# A two-helix minibinder against the repressor ArsR

A tryptophan in a loop is the most distinctive residue of this site on ArsR, a DNA-binding transcriptional repressor from Methanosarcinaceae. Nearby lie short strands and a helix carrying a proline and several serines. A 65-residue minibinder was set against this surface. No experiments were involved, and every structure and binding outcome described here was computed.

Target sequence: MKIPEKLSKDIEVIGGIDKIIKKLPDENRMVRQSQIYDALSSPLRLKILNLLSIQPLCACVIQKITKTSPSKLSYHLSVLTENNLIEGNKEATWITYNLTELGQQYVLKKL

Starting binder: MLSEEEFEEVAAEIFQEQANALYEIIMLIRKAKRAGFSEEFVEALKRAKERLLEVIKEFDKEVEQ

Predicted structure:
Amino acid sequence: MKIPEKLSKDIEVIGGIDKIIKKLPDENRMVRQSQIYDALSSPLRLKILNLLSIQPLCACVIQKITKTSPSKLSYHLSVLTENNLIEGNKEATWITYNLTELGQQYVLKKL
Amino acid sequence: MLSEEEFEEVAAEIFQEQANALYEIIMLIRKAKRAGFSEEFVEALKRAKERLLEVIKEFDKEVEQ
């Protein structure tokens, strides 16, 4: 296989192509990270994360603020929950959502 | 027959309880996977989750009038 001479030598120095492959994260980690990026690819879901960075909220309050339909909000909350970006705290008949440690990493910062 | 105010209060309660149920199904799926339950059982729970989402779409129709 023809490749630039310097690159070929640099690859040998690090232990060959097999060494490069062994340094990759495992496939499951890359799949999970991809799923997180999919969960973040919605302006409404980003808005929900930012709301929860200000204050833990129940679904009814989130719905009132975002002015989205119950079914659309429930779907978006399920996506965030399934990806461990938010979590619920149960109190009697209420669930109050808060950011997880992971979800906090993706909150937009004010400038 | 409920007043407009009474209807809105009941609708808000139903919405909150539907959201709670959806959250609980997601937690059941997570628990079943961690415990090593069969893929068939996990898929049954996922179908229940999808069915509940469809019910919530029907709920939208009841409150948008």

The binder's first helix ran past that tryptophan, target W94, and reached the target's strands, while its second lay along the target helix beginning at P70. Each mutant was made from, and compared with, the best design so far, called the incumbent. Replaced residues always belong to the binder, and their contact partners to the target.

## L22S

L22S put a small polar side chain in place of a first-helix leucine that rested on target S74 and S78. The predicted effect on binding was about neutral, and the incumbent stayed. The serine only grazed S74, so the leucine's contacts seemed to contribute little.

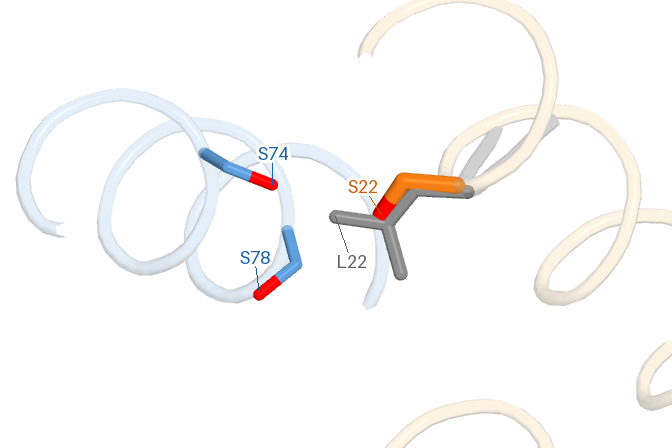
L22S beside target S74 and S78, with the old side chain in gray, the new one in orange and target residues in blue. Dashes in these pictures mark polar contacts in a single prediction; a bond that most other predictions lack is treated as absent in the text.

## E24K

E24K reversed the charge of a first-helix glutamate that formed a salt bridge with target K90. With it in place, predicted binding was weaker than for the incumbent. The complex could not be modelled reliably, but the likely cause was the exchange of an attractive pair for two neighbouring positive charges.

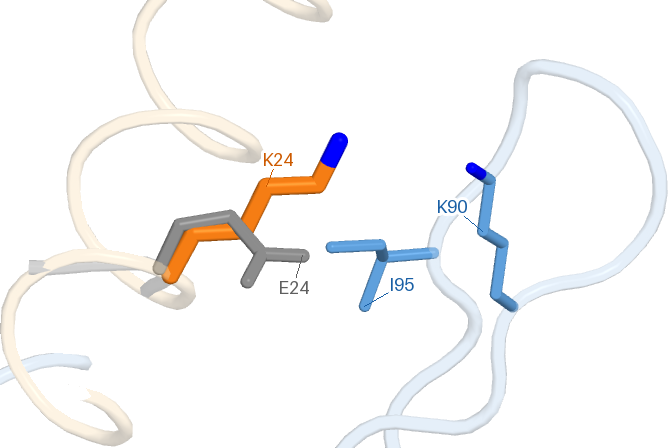
E24K with target K90 and I95.

## I26H/F59Y/D60I

This mutant changed I26 in the first helix, which lay against target S78, T81 and E82, and two second-helix residues: F59, on target P70, and D60, hydrogen-bonded to target S69 and S71. Its interface was predicted to bind far worse, and no dependable placement emerged. Isoleucine cannot make the aspartate's side-chain hydrogen bonds, a plausible cost, although none of these replacements was tested alone.

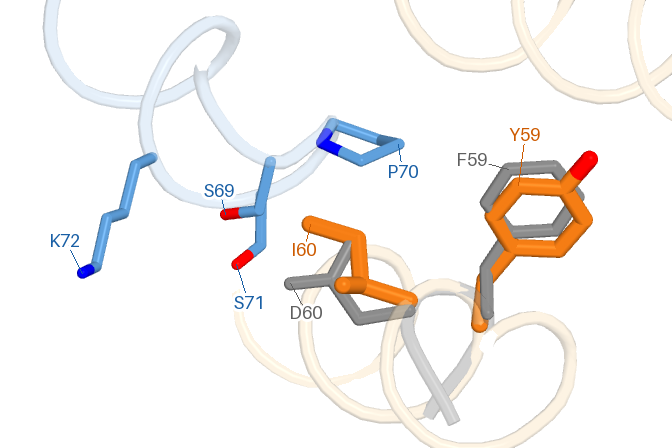
D60I and F59Y, laid onto the earlier design's pose, with target S69, P70, S71 and K72.

## I26L

I26L moved the branch point of the side chain facing target S78, T81 and E82. The computed consequence was essentially preserved binding, and isoleucine was retained. Leucine touched the same residues, suggesting that this patch did not demand isoleucine's exact shape.

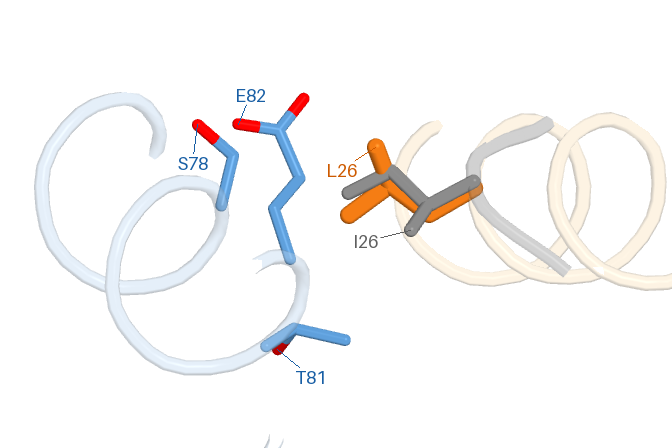
I26L with target S78, T81 and E82.

## F59L

F59L substituted a smaller aliphatic group for the ring resting on target P70. It probably made little difference to predicted binding and was not adopted. Leucine still met the proline, and binder V63 joined it there. Nonpolar contact apparently sufficed without an aromatic ring.

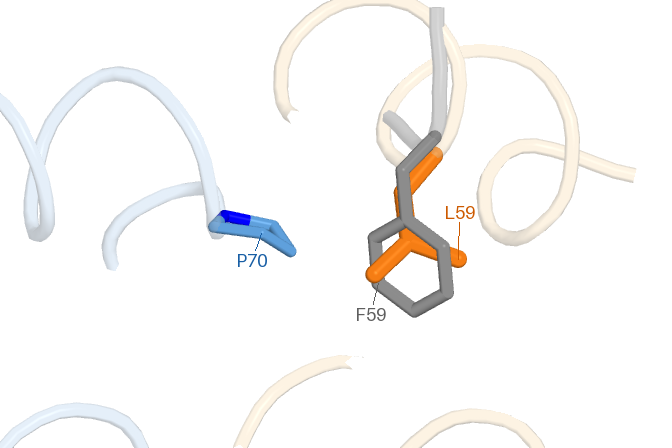
F59L with target P70.

## N20D

N20D turned an amide in the first helix into a carboxylate. The asparagine had hydrogen-bonded to the backbone of target T93 and leaned on I95. In terms of predicted binding, the mutant was superior, and it became the incumbent.

Aspartate kept its contact with I95 and now hydrogen-bonded to that residue's backbone instead. A carboxylate is a strong acceptor for a backbone NH, which may have seated the helix more favorably against the loop. One turn away, binder Q16 gained contact with target C60, including a hydrogen bond to its backbone, although binder D60 lost its bond to target S69.

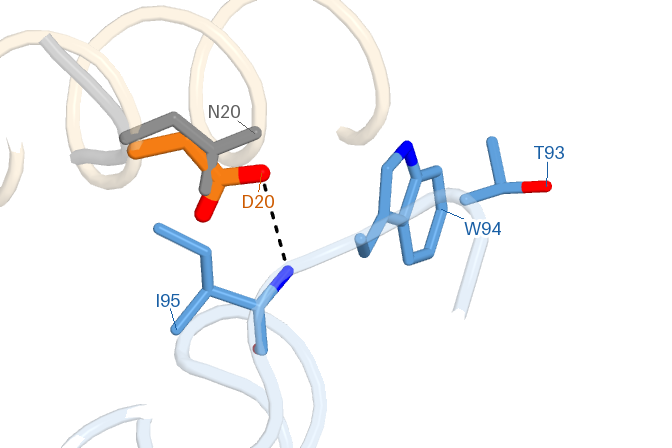
N20D with target T93, W94 and I95.

## F59W

F59W enlarged the aromatic side chain on target P70. Its predicted effect on binding was negative, so phenylalanine stayed. Tryptophan still touched the proline, and the contacts offered no clear explanation. Since leucine had been tolerated, the indole may simply have been too bulky.

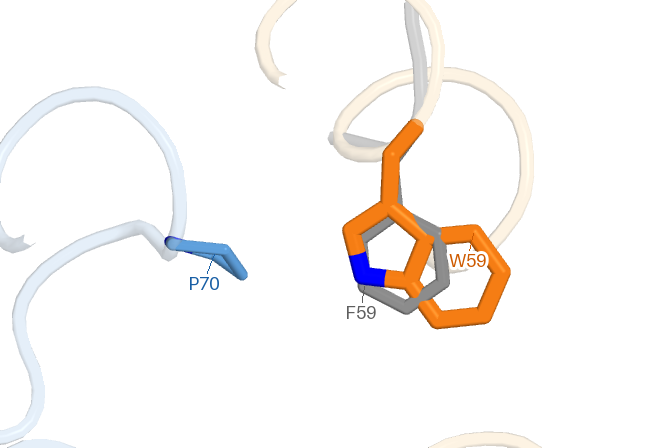
F59W with target P70.

## R30F/I56T/V63S

Before these replacements, R30 in the first helix hydrogen-bonded to the backbone of target T81. In the second, I56 covered target P70, S71 and S74, and V63 brushed P70. With all three in place, predicted binding was about the same, and the incumbent stood.

Phenylalanine lay against target E82, threonine kept S71 and S74, and serine made no lasting contact. The arginine's hydrogen bond seemed dispensable in this combination, though gains and losses could have cancelled.

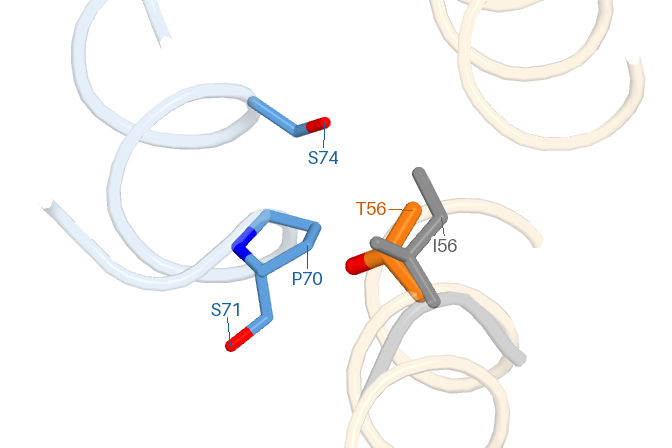
I56T with target P70, S71 and S74.

## Q16W

Q16W replaced a first-helix glutamine that nestled against target C58, C60 and W94 and hydrogen-bonded to the backbone of target A59 and C60. The mutant was predicted to bind far worse, and its position on the target was uncertain. A rigid indole was probably too large for the space and unable to reproduce the amide's hydrogen bonds.

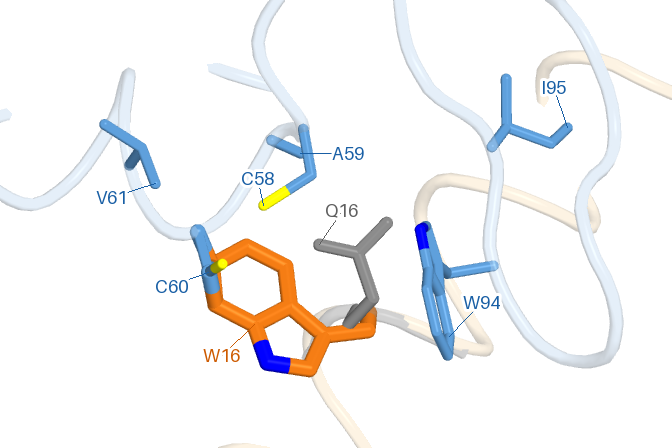
Q16W with target C58, A59, C60, V61, W94 and I95.

## Q16V

Q16V put a short, nonpolar side chain at the same position, where glutamine had reached the target backbone beside W94. The predicted consequence was weakened binding, and glutamine was kept. Valine still touched target C60 and W94, but lost C58 and the hydrogen bonds. Together with Q16W, this suggested a need for a slender side chain with a polar tip.

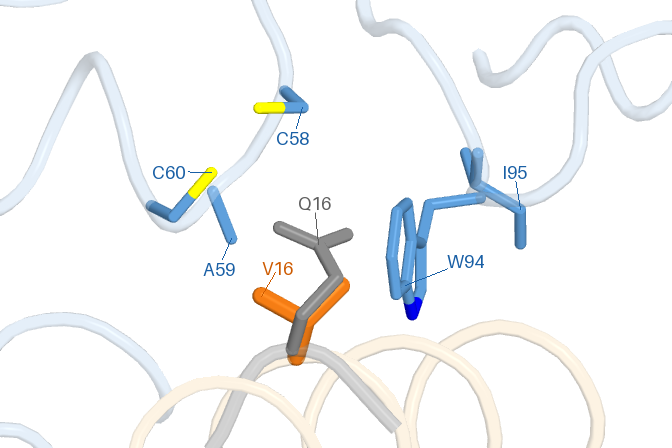
Q16V with target C58, A59, C60, W94 and I95.

## I56E

I56E introduced a charge where isoleucine met target P70, S71 and S74. It probably left predicted binding much as it was, and it was not carried forward. Glutamate gave up the proline, stayed against S71 and hydrogen-bonded to S74. On a surface rich in hydroxyl groups, a polar bond could apparently stand in for some nonpolar contact.

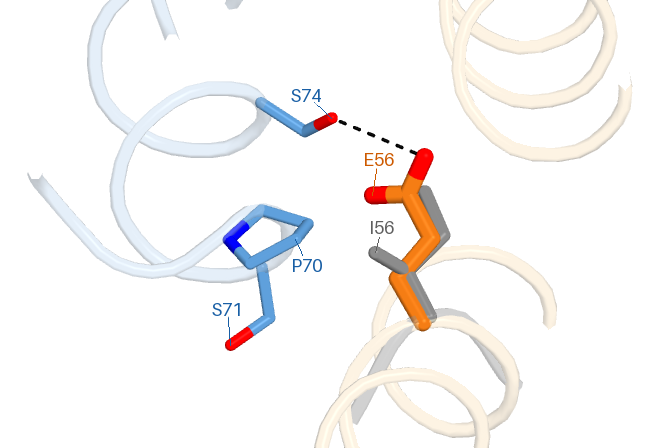
I56E with target P70, S71 and S74.

## I26R

I26R placed a long, positive side chain where isoleucine contacted target S78, T81 and E82. For predicted binding, the mutant was inferior to the incumbent. Arginine kept those contacts and formed a salt bridge with E82, yet binder L22 and L53 both lost touch with target S74. The ion pair may not have repaid the cost of stripping water from the charges and disturbing nearby packing.

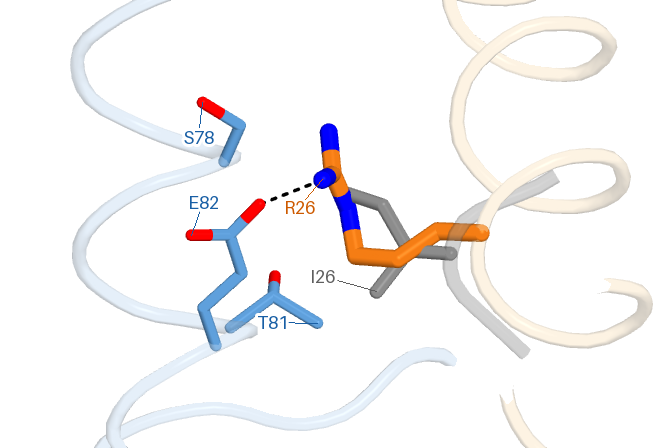
I26R with target S78, T81 and E82.

## I26M/L53F/K57E

This mutant combined a replacement of I26, on target S78, T81 and E82, with two in the second helix, where L53 touched target S74 and K57 touched S71. The predicted effect on binding was positive, and all three passed into the new incumbent alongside N20D.

Methionine kept the isoleucine's partners, and glutamate remained against S71. Phenylalanine spread across target S71, S74 and Y75, while binder L22 drew away from S74. A broad ring and a flexible methionine may have fitted the target helix more closely, but the gain could be assigned only to the group.

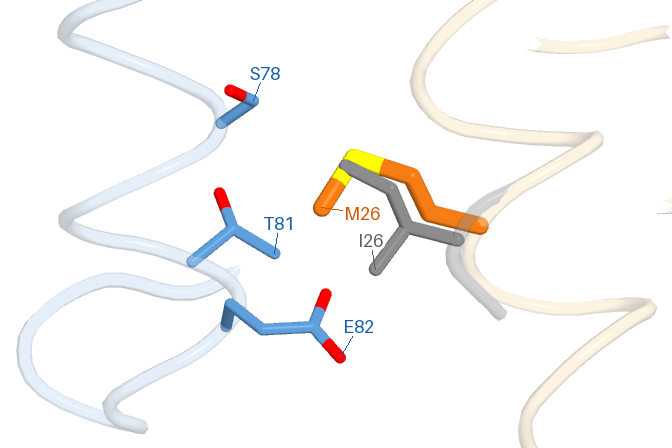
I26M with target S78, T81 and E82.

## F15H/M26Q/V63Y

F15, in the first helix, occupied a patch formed by target A59, C60, Q63, P70 and L73. M26 lay on target S78, T81 and E82, and V63 on P70. With all three replaced, predicted binding was weaker, and the incumbent remained.

Histidine lost target A59 and L73, glutamine hydrogen-bonded to S78 and E82, and tyrosine stayed on P70. The new polar bonds evidently did not make up for other changes. Poorer filling of the nonpolar patch was one possible cause, though it was not isolated.

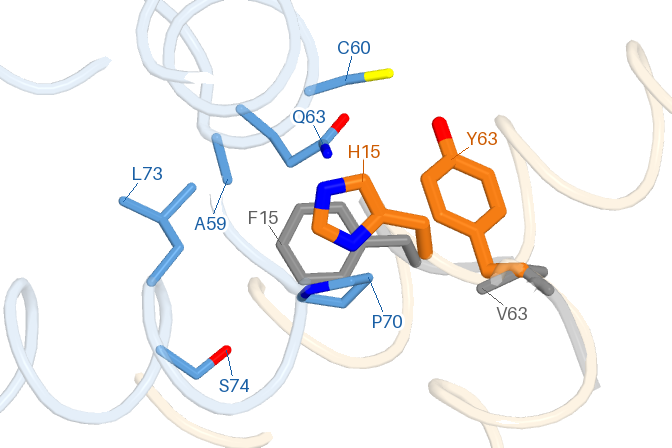
F15H and V63Y with target A59, C60, Q63, P70, L73 and S74.

## M26I/L28A/E57K

Two replacements restored starting residues: M26 had touched target S78, T81 and E82, and E57 had touched S71. The third shortened L28, a first-helix residue with no persistent target contact. This interface was predicted to bind worse, and the mutant was set aside.

Isoleucine missed T81, lysine only skimmed S71, and binder F53 lost S71. This hinted that F53 worked best with M26 and E57, but L28A could also have loosened the binder's own fold.

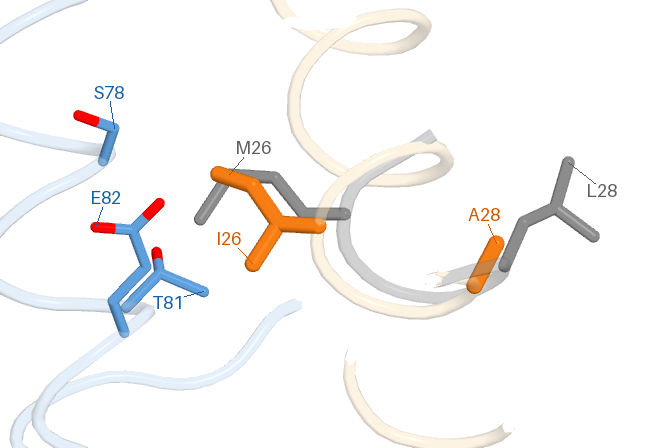
M26I and L28A with target S78, T81 and E82.

## D20Y

D20Y exchanged the aspartate that hydrogen-bonded to the backbone of target I95 for a large aromatic residue. The computed consequence was weakened binding, so aspartate stayed. Tyrosine spread over target K90, T93 and I95 but made no backbone bond, and binder E13 lost contact with target W94. A well-placed acceptor seemed to matter more here than broad contact.

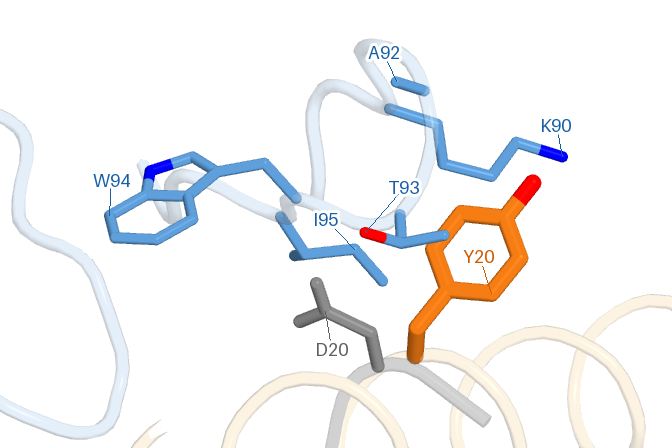
D20Y with target K90, A92, T93, W94 and I95.

## F15R/L22F/D60N

These replacements altered F15 in the patch around target A59 and L73, L22 at the fringe of target S74, and D60, which hydrogen-bonded to the side chain and backbone of target S71. Together they probably impaired binding severely: the prediction was far worse and yielded no trustworthy arrangement of the complex. A charge in the nonpolar patch, crowding at position 22 and a weaker acceptor at position 60 were all possible causes that could not be separated.

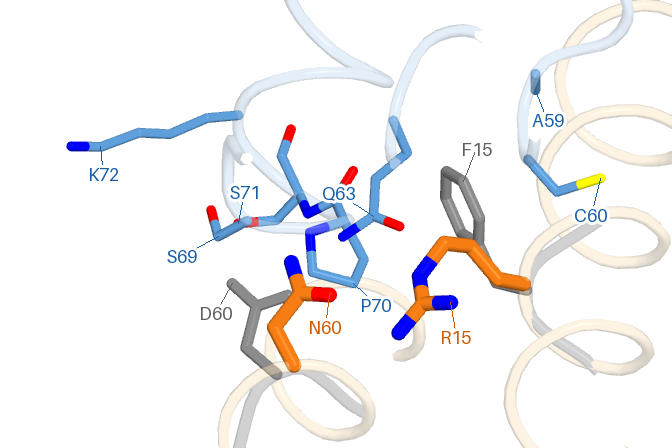
F15R and D60N, laid onto the earlier design's pose, with target A59, C60, Q63, S69, P70, S71 and K72.

## The design with N20D/I26M/L53F/K57E

The best design overall carried these four replacements. It was predicted to bind far better than the starting binder, and its interface was modelled with confidence.

Final binder: MLSEEEFEEVAAEIFQEQADALYEIMMLIRKAKRAGFSEEFVEALKRAKERLFEVIEEFDKEVEQ

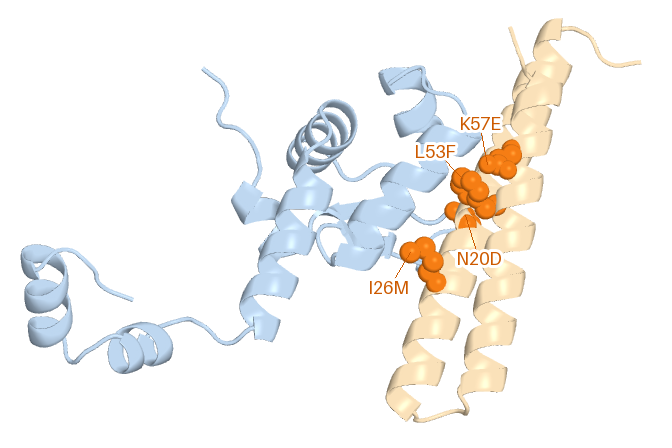
The whole final complex, with the target in pale blue, the binder in pale orange and side chains that differ from the start as orange spheres.

## What this target wants from a binder

The predictions favored precise polar contacts from the first helix: glutamine at binder position 16 for the backbone of target A59 and C60, aspartate at 20 for the backbone of target I95, and glutamate at 24 opposite target K90. Binder Y23 lay across the target's strands and hydrogen-bonded to the G88 backbone, but was never varied. F15 in its nonpolar patch and D60 on target S71 also appeared worth keeping, although they were changed only in combinations.

Along the target helix, the predictions favored a largely nonpolar side chain at binder position 26, with M26, F53 and E57 doing best as a set. Phenylalanine or leucine served at 59, while 22 accepted serine and 56 accepted glutamate. They disfavored tryptophan or valine at 16, tyrosine at 20, lysine at 24, arginine at 26 and tryptophan at 59. Neither extra bulk nor an added salt bridge was enough in itself to improve predicted binding.